# Side-chain swaps in a nanobody against a Pseudomonadota GTP-binding protein

Target, a GTP-binding protein from Pseudomonadota: MIEKHDLHHEFPEHYDRIHELKISNSHFAHLFEEYHSVNREILRIEEGVENTTDEYLEELKKKRLLLKDKLYGIITNT

Starting nanobody, numbered sequentially like the target: QVQLVESGGGSVQAGGSLRLSCAASGSISDLGAVAWFRQAPGKGREGVAVINLIKHYSDAVKGRFTISQDNAKNTLYLQMNSLKPEDTAMYYCAATKYFIGYSRLFRPDGYDYWGQGTQVTVSS

Modelled complex:
């Protein structure tokens, strides 16, 4: 099952680069895992598995976007 | 490795106020969550207040307690106002490096670092 907002799906043109960075760059690997964890929390809330406030969900989505931007910056810088 | 040391506990009459402090040996701004827990005699530890992306409070303390942090001093605070006898407990500072989902914010098993606790006693 492909998760909504999975990073490989968000950046399909960078598929191999993402795999490479997860292995070779510990900072990238940490950000990737943080992105994954935040995204799964958002999905659990949107699927109704967990309840939360609208404020917290908004903050999670802002965090996901911030992490995505940081990851993209690393993916695209050489 | 984070070491946590609480202070500021004591005895106070109902309706009174106390401010708890938690000094950390490392940067608290880099942590996934920081929290206050409490444990009354014969009961489990229960979450009181948490900072992660925003501040969260248990229903029992909402409107009366305020959690805050001072990143320059690596210190977490709990301002406790309008204290009640049922607030009597040992209060613990806790932290984790990792992201914690909403359902786990007030659960002790989500936190890796713990202080020794400071006693708060509220008399009628």

All structures and outcomes here were computed, and none was tested experimentally.

## CDR2 and CDR3 along the target helices

The first variant carried L53->N in CDR2, where leucine had rested against target Y56, E59, L60 and K63. Engineered into the starting design, the swap loosened predicted binding, and the binder could not be placed reliably. A short, polar amide probably covered this partly hydrophobic patch poorly.

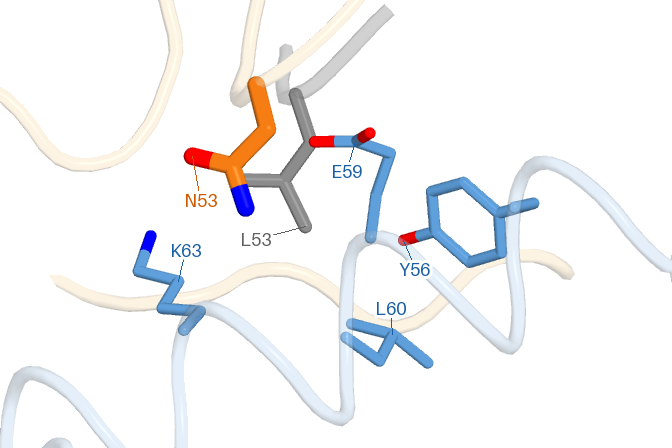
L53->N near target Y56, E59, L60 and K63, with the old side chain gray, the new one orange and target residues blue. Throughout, dashed lines are the polar contacts of just the one model drawn; the text counts only contacts that most of the models share.

F99->H changed a CDR3 ring that lay against target S37, V38, E41 and L60. Versus the starting design, this variant was predicted to bind better, and it became the working design. Histidine left L60 but kept S37 and V38, hydrogen-bonded to E41 and made a backbone hydrogen bond with E34. A ring able to donate a hydrogen bond likely suited the neighboring carboxylate.

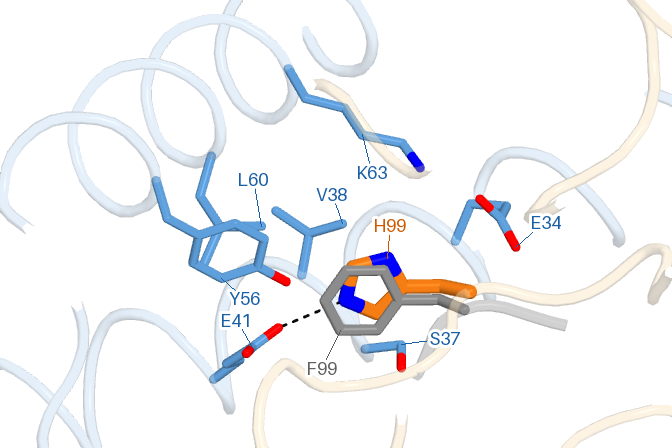
F99->H among target E34, S37, V38, E41 and L60.

The next variant combined L53->V, H56->N, H99->T and S103->I. Binder L53 and H56 both touched target Y56, H99 held the contacts just described, and S103 had no stable partner. The combination fell far short of the working design in predicted binding and gave no dependable pose. Shrinking several contacting side chains may have been responsible, though none was singled out.

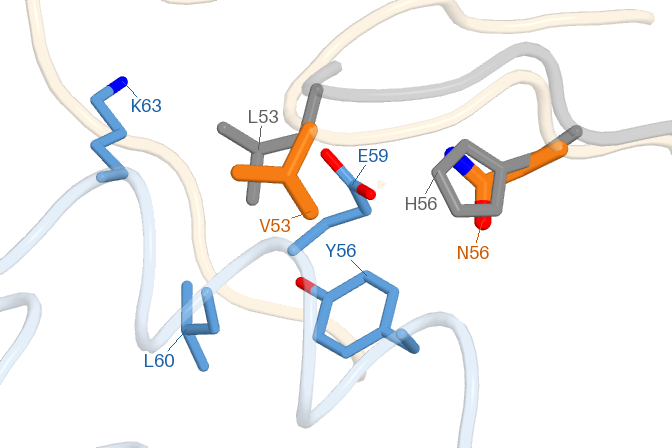
L53->V and H56->N beside target Y56, E59, L60 and K63.

L53->K, I54->V, Y98->W and Y102->M were tried together. Besides the leucine's patch, these involved target E55 and E59 (against I54), E34 (grazed by Y98), and T52 and Y56 (against Y102, which also made a backbone hydrogen bond with E41). When they were introduced, predicted binding was greatly weakened and the placement became uncertain. Lysine near target K63 could have been unfavorable, but its effect was not isolated.

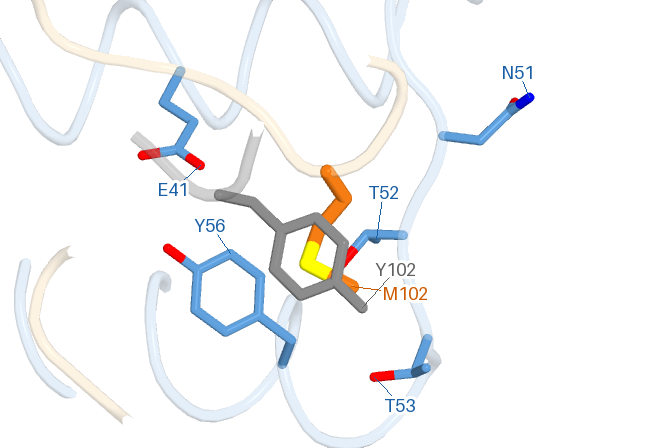
Y102->M near target E41, T52 and Y56.

## CDR3 and the surface around E41

G101->Y added a side chain where glycine had only brushed target E41 and Y56. After the swap, the binder showed a large gain in predicted affinity, and the tyrosine was carried forward. It settled against target E41 and R44, while binder S103 gained a hydrogen bond to target E50. The ring probably covered the long side chains of this charged pair and may have steadied the loop.

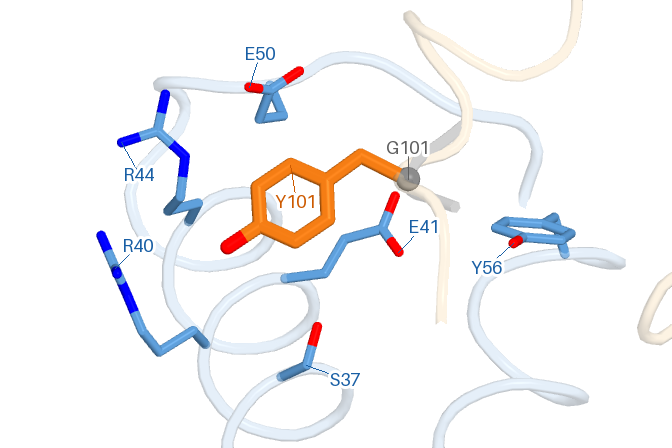
G101->Y beside target E41, R44 and E50.

Y101->Q then replaced that ring against target E41 and R44. In the working design, it loosened modelled binding sharply. Glutamine only skimmed E41 and E50, and binder I54 lost touch with target E59. The site seemed to need a broad surface that a flexible amide could not supply.

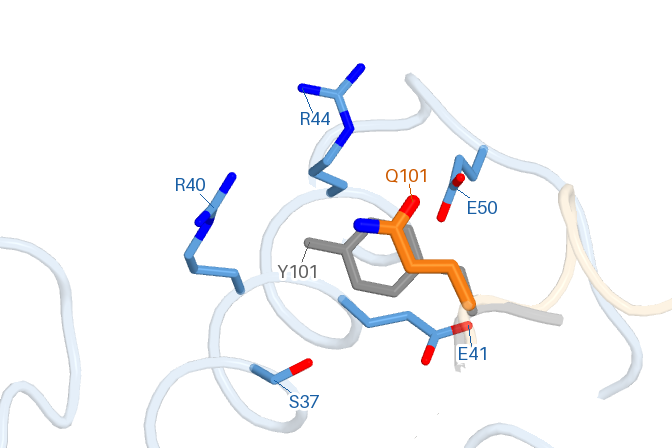
Y101->Q near target E41, R44 and E50.

D112->A removed a CDR3 charge that had no consistent target contact. Versus the working design, the variant was predicted to bind about equally well, and it was not kept. Alanine also stayed clear of the target, suggesting that this position contributed little.

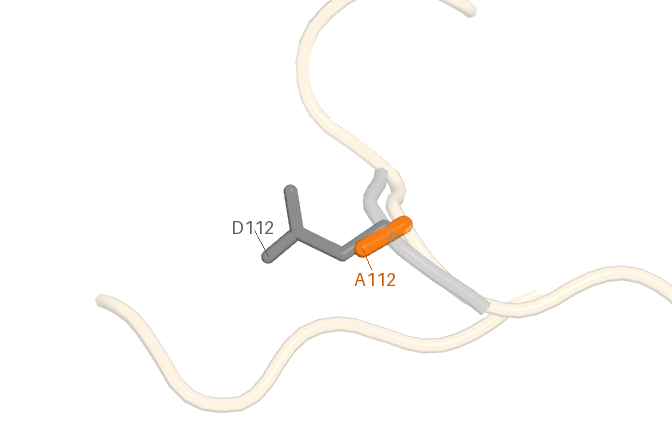
D112->A, with no target residue near enough to be drawn.

Another variant carried H56->F, H99->Q, Y101->H and S103->F. The old residues had engaged, respectively, target Y56, the stretch from E34 to E41, the E41 and R44 pair, and E50. It underperformed the working design by a wide margin in predicted binding, and no trustworthy pose emerged. Disturbing so much of CDR3 was a plausible cause, but the swaps could not be judged separately.

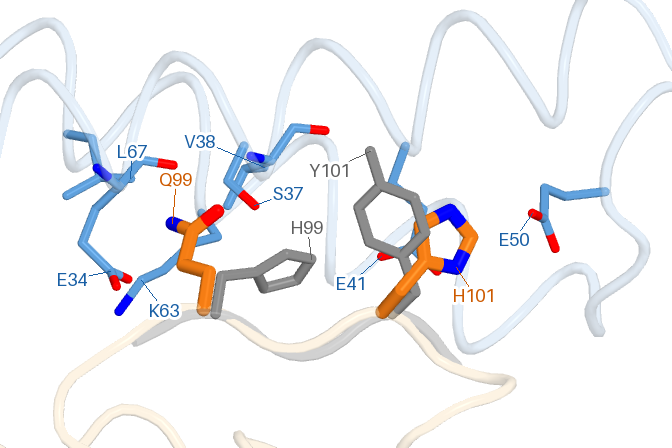
Y101->H and H99->Q, laid onto the earlier design's pose, near target E34, S37, V38, E41 and E50.

Y102->Q replaced the ring lying against target T52 and Y56, at the residue sharing a backbone hydrogen bond with E41. When it was introduced, predicted binding was essentially unchanged, and tyrosine was retained. Glutamine preserved the backbone bond and the Y56 contact and hydrogen-bonded to T52, although binder I54 lost target E59. The new bond may have compensated for the missing ring.

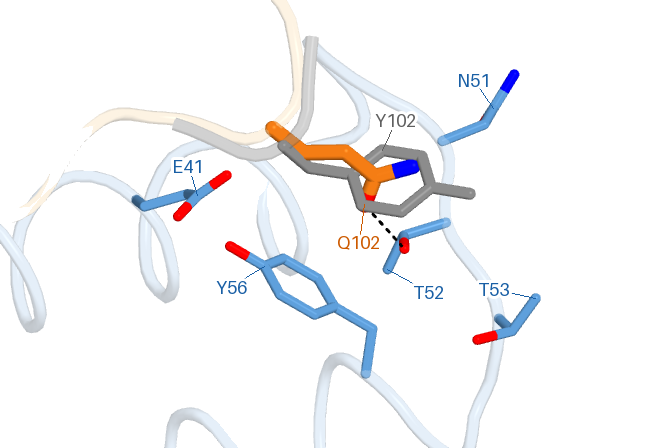
Y102->Q beside target E41, T52 and Y56.

## CDR1 and its neighbors near E34 and K63

G32->R altered a CDR1 glycine with no lasting target contact. After this swap, the binder gained predicted affinity and became the working design. Arginine lay along target E34 and formed a salt bridge with it, while also approaching the like-charged K63. Binder H99 lost its backbone bond with E34. Giving this position a charged partner apparently outweighed both drawbacks.

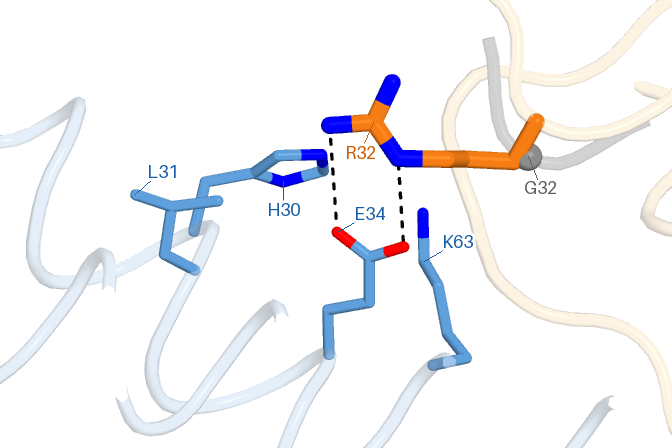
G32->R near target E34 and K63.

L53->Y enlarged the residue nestled against target Y56, E59, L60 and K63. Built into the working design, it loosened predicted binding. Tyrosine kept Y56, L60 and K63 but lost E59, and binder R32 was no longer close to K63. Since asparagine had also fared worse, the patch probably favored leucine's shape as well as its hydrophobicity.

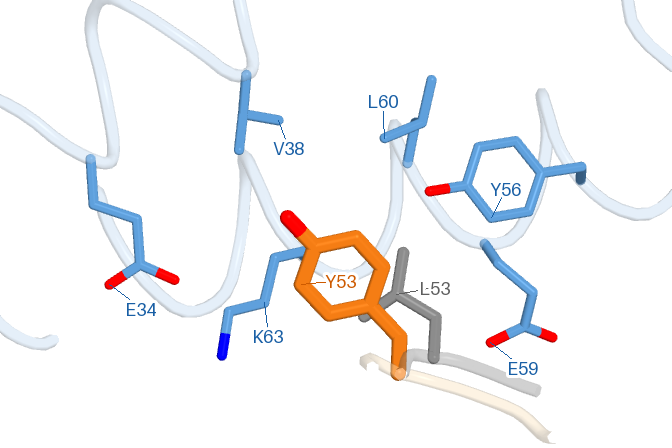
L53->Y against target Y56, E59, L60 and K63.

R32->D reversed the charge that paired with target E34 and sat near K63. Versus the working design, the variant was expected to bind about as well, so arginine stayed. Aspartate bridged to K63 and now had E34 as its like-charged neighbor. Binder H99 regained its backbone bond with E34 and hydrogen-bonded to K63, while I54 lost target E59. Either charge could apparently find a partner here, at the price of some repulsion.

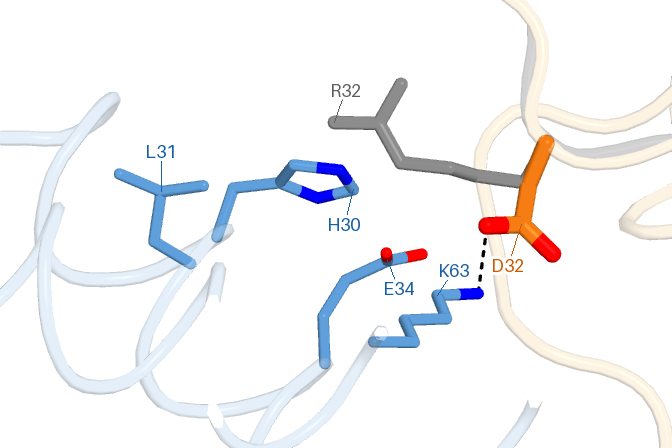
R32->D between target E34 and K63.

R32->G, H99->F and Y101->G restored starting residues, alongside Y98->F. R32 had paired with target E34, H99 had bonded to E41, Y101 had covered E41 and R44, and Y98 now leaned on target H30. This variant trailed the working design badly in predicted binding. F98 kept H30 and F99 regained L60, but the salt bridge, the histidine's hydrogen bond and the R44 contact disappeared. Binder K97 also lost a backbone bond with H30, and Y102 left target T52. Undoing the earlier gains likely explained most of the drop.

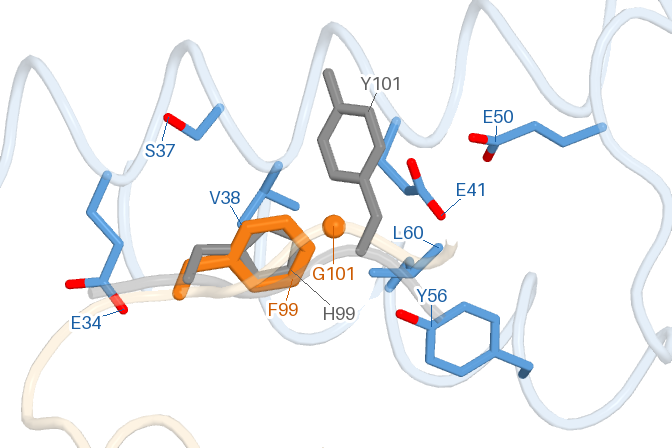
H99->F and Y101->G near target S37, V38, E41 and L60.

## The T52 loop and the Y56 helix

Y102->R put a positive charge where tyrosine had met target E41, T52 and Y56. When it was introduced into the working design, predicted binding was severely weakened, with no well-defined pose. Arginine's length or charge may have fitted poorly, though no contacts were available to show this.

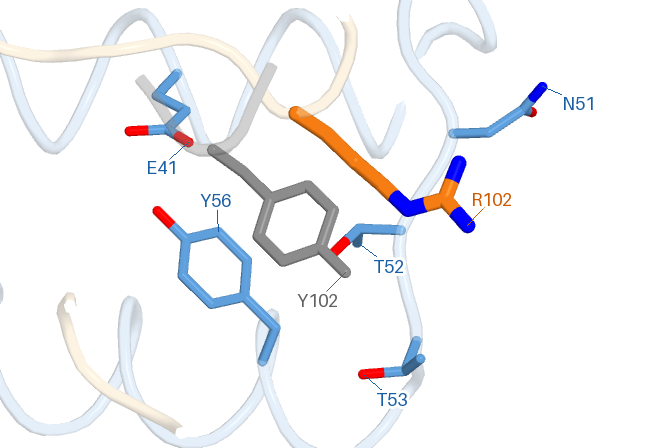
Y102->R near target E41, T52 and Y56.

Y102->T shortened the same side chain against target T52 and Y56. After the swap, the binder showed a large loss in predicted affinity, and its position was again unresolved. Threonine may have been too short to reach these residues, or its branching may have strained the backbone facing E41.

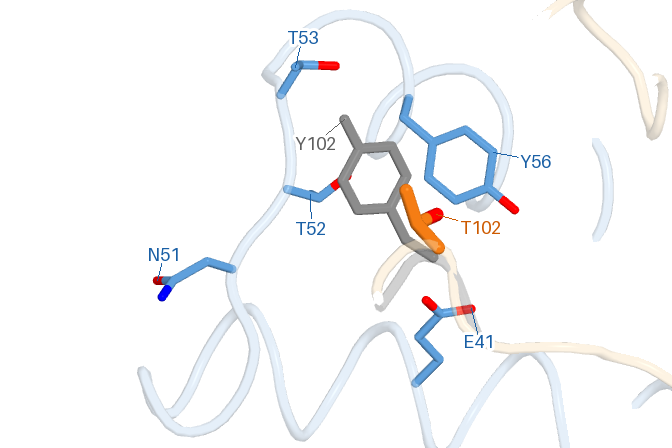
Y102->T, laid onto the earlier design's pose, near target E41, T52 and Y56.

Y102->E placed an acid at that site against target T52 and Y56. Engineered into the working design, it roughly preserved predicted binding and was not adopted. Like glutamine, glutamate kept the backbone bond with E41, touched Y56 and hydrogen-bonded to T52, while binder I54 lost target E59. Their shared length and hydrogen-bond-accepting tip probably let both stand in for tyrosine.

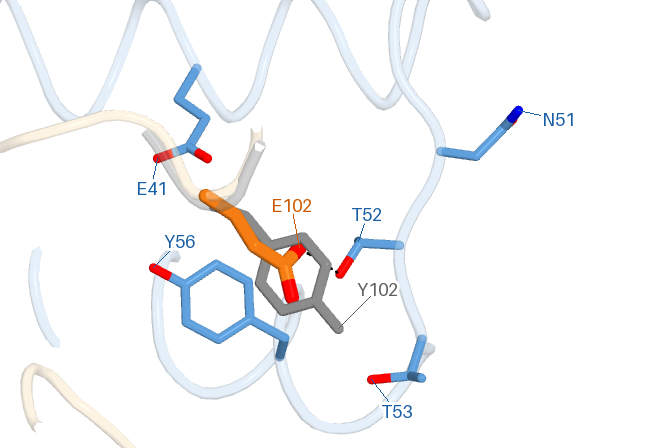
Y102->E beside target E41, T52 and Y56.

R32->G, H99->F and Y101->G, at the residues engaging target E34, S37, V38, E41 and R44, were next combined with K55->R, at a CDR2 lysine without a steady partner. Versus the working design, this variant was predicted to bind far worse. R55 found no partner either. The E34 salt bridge, the histidine's bond to E41, the R44 contact and binder K97's backbone bond with target H30 were again lost, pointing to the shared reversions as the likely cause.

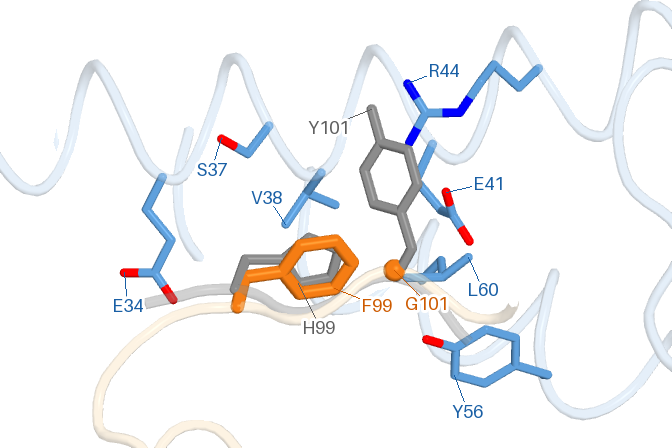
H99->F and Y101->G near target S37, V38, E41, R44 and L60.

N52->S, I54->L, Y98->K and P108->L were made together. Binder N52 had hydrogen-bonded to target Y56, I54 had lain along E55, Y56 and E59, Y98 had touched H30, and P108 had no regular contact. The variant outperformed the working design in predicted binding, and all four swaps were kept. L54 retained the isoleucine's partners, S52 only grazed Y56, and neither K98 nor L108 held a contact. Binder K97 lost its backbone bond with H30. These contacts did not explain the gain, and no single swap could be credited.

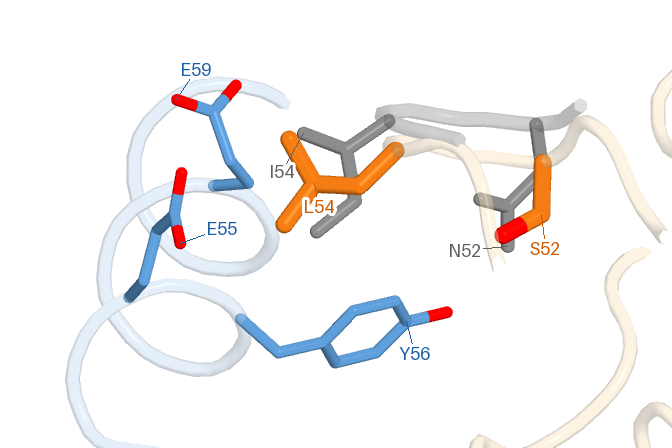
I54->L and N52->S beside target E55, Y56 and E59.

## The assembled interface

That variant was the best overall, with a confidently modelled interface and far better predicted binding than the start. It carried G32->R, N52->S, I54->L, Y98->K, F99->H, G101->Y and P108->L.

Final nanobody: QVQLVESGGGSVQAGGSLRLSCAASGSISDLRAVAWFRQAPGKGREGVAVISLLKHYSDAVKGRFTISQDNAKNTLYLQMNSLKPEDTAMYYCAATKKHIYYSRLFRLDGYDYWGQGTQVTVSS

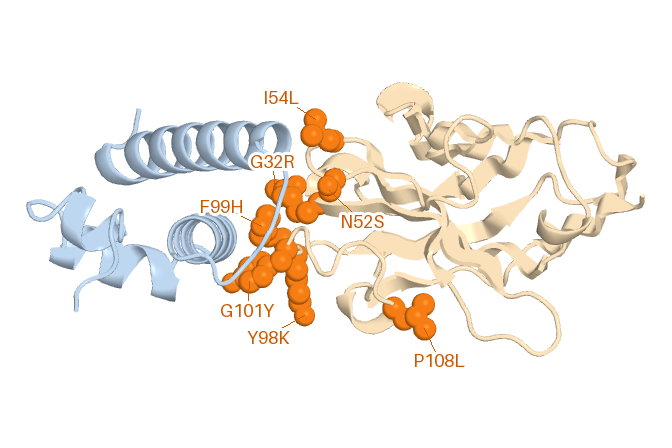
The whole final complex, with the target pale blue, the binder pale orange and side chains that differ from the start as orange spheres.

On the target's Y56 helix, the predictions favored leucine at binder position 53, supported by an aliphatic residue at 54 and by H56. Around target E41, they favored a hydrogen-bonding histidine at 99 and a broad tyrosine ring at 101 reaching R44, with binder S103 bonding to target E50. Position 102 accepted tyrosine, glutamine or glutamate, each keeping the backbone bond with E41 while reaching target T52 and Y56. Position 32 favored a charge, either positive toward target E34 or negative toward K63.

The predictions argued against asparagine or tyrosine at 53, glycine or glutamine at 101, and arginine or threonine at 102. Removing the charge at 112, away from the target, brought no predicted benefit.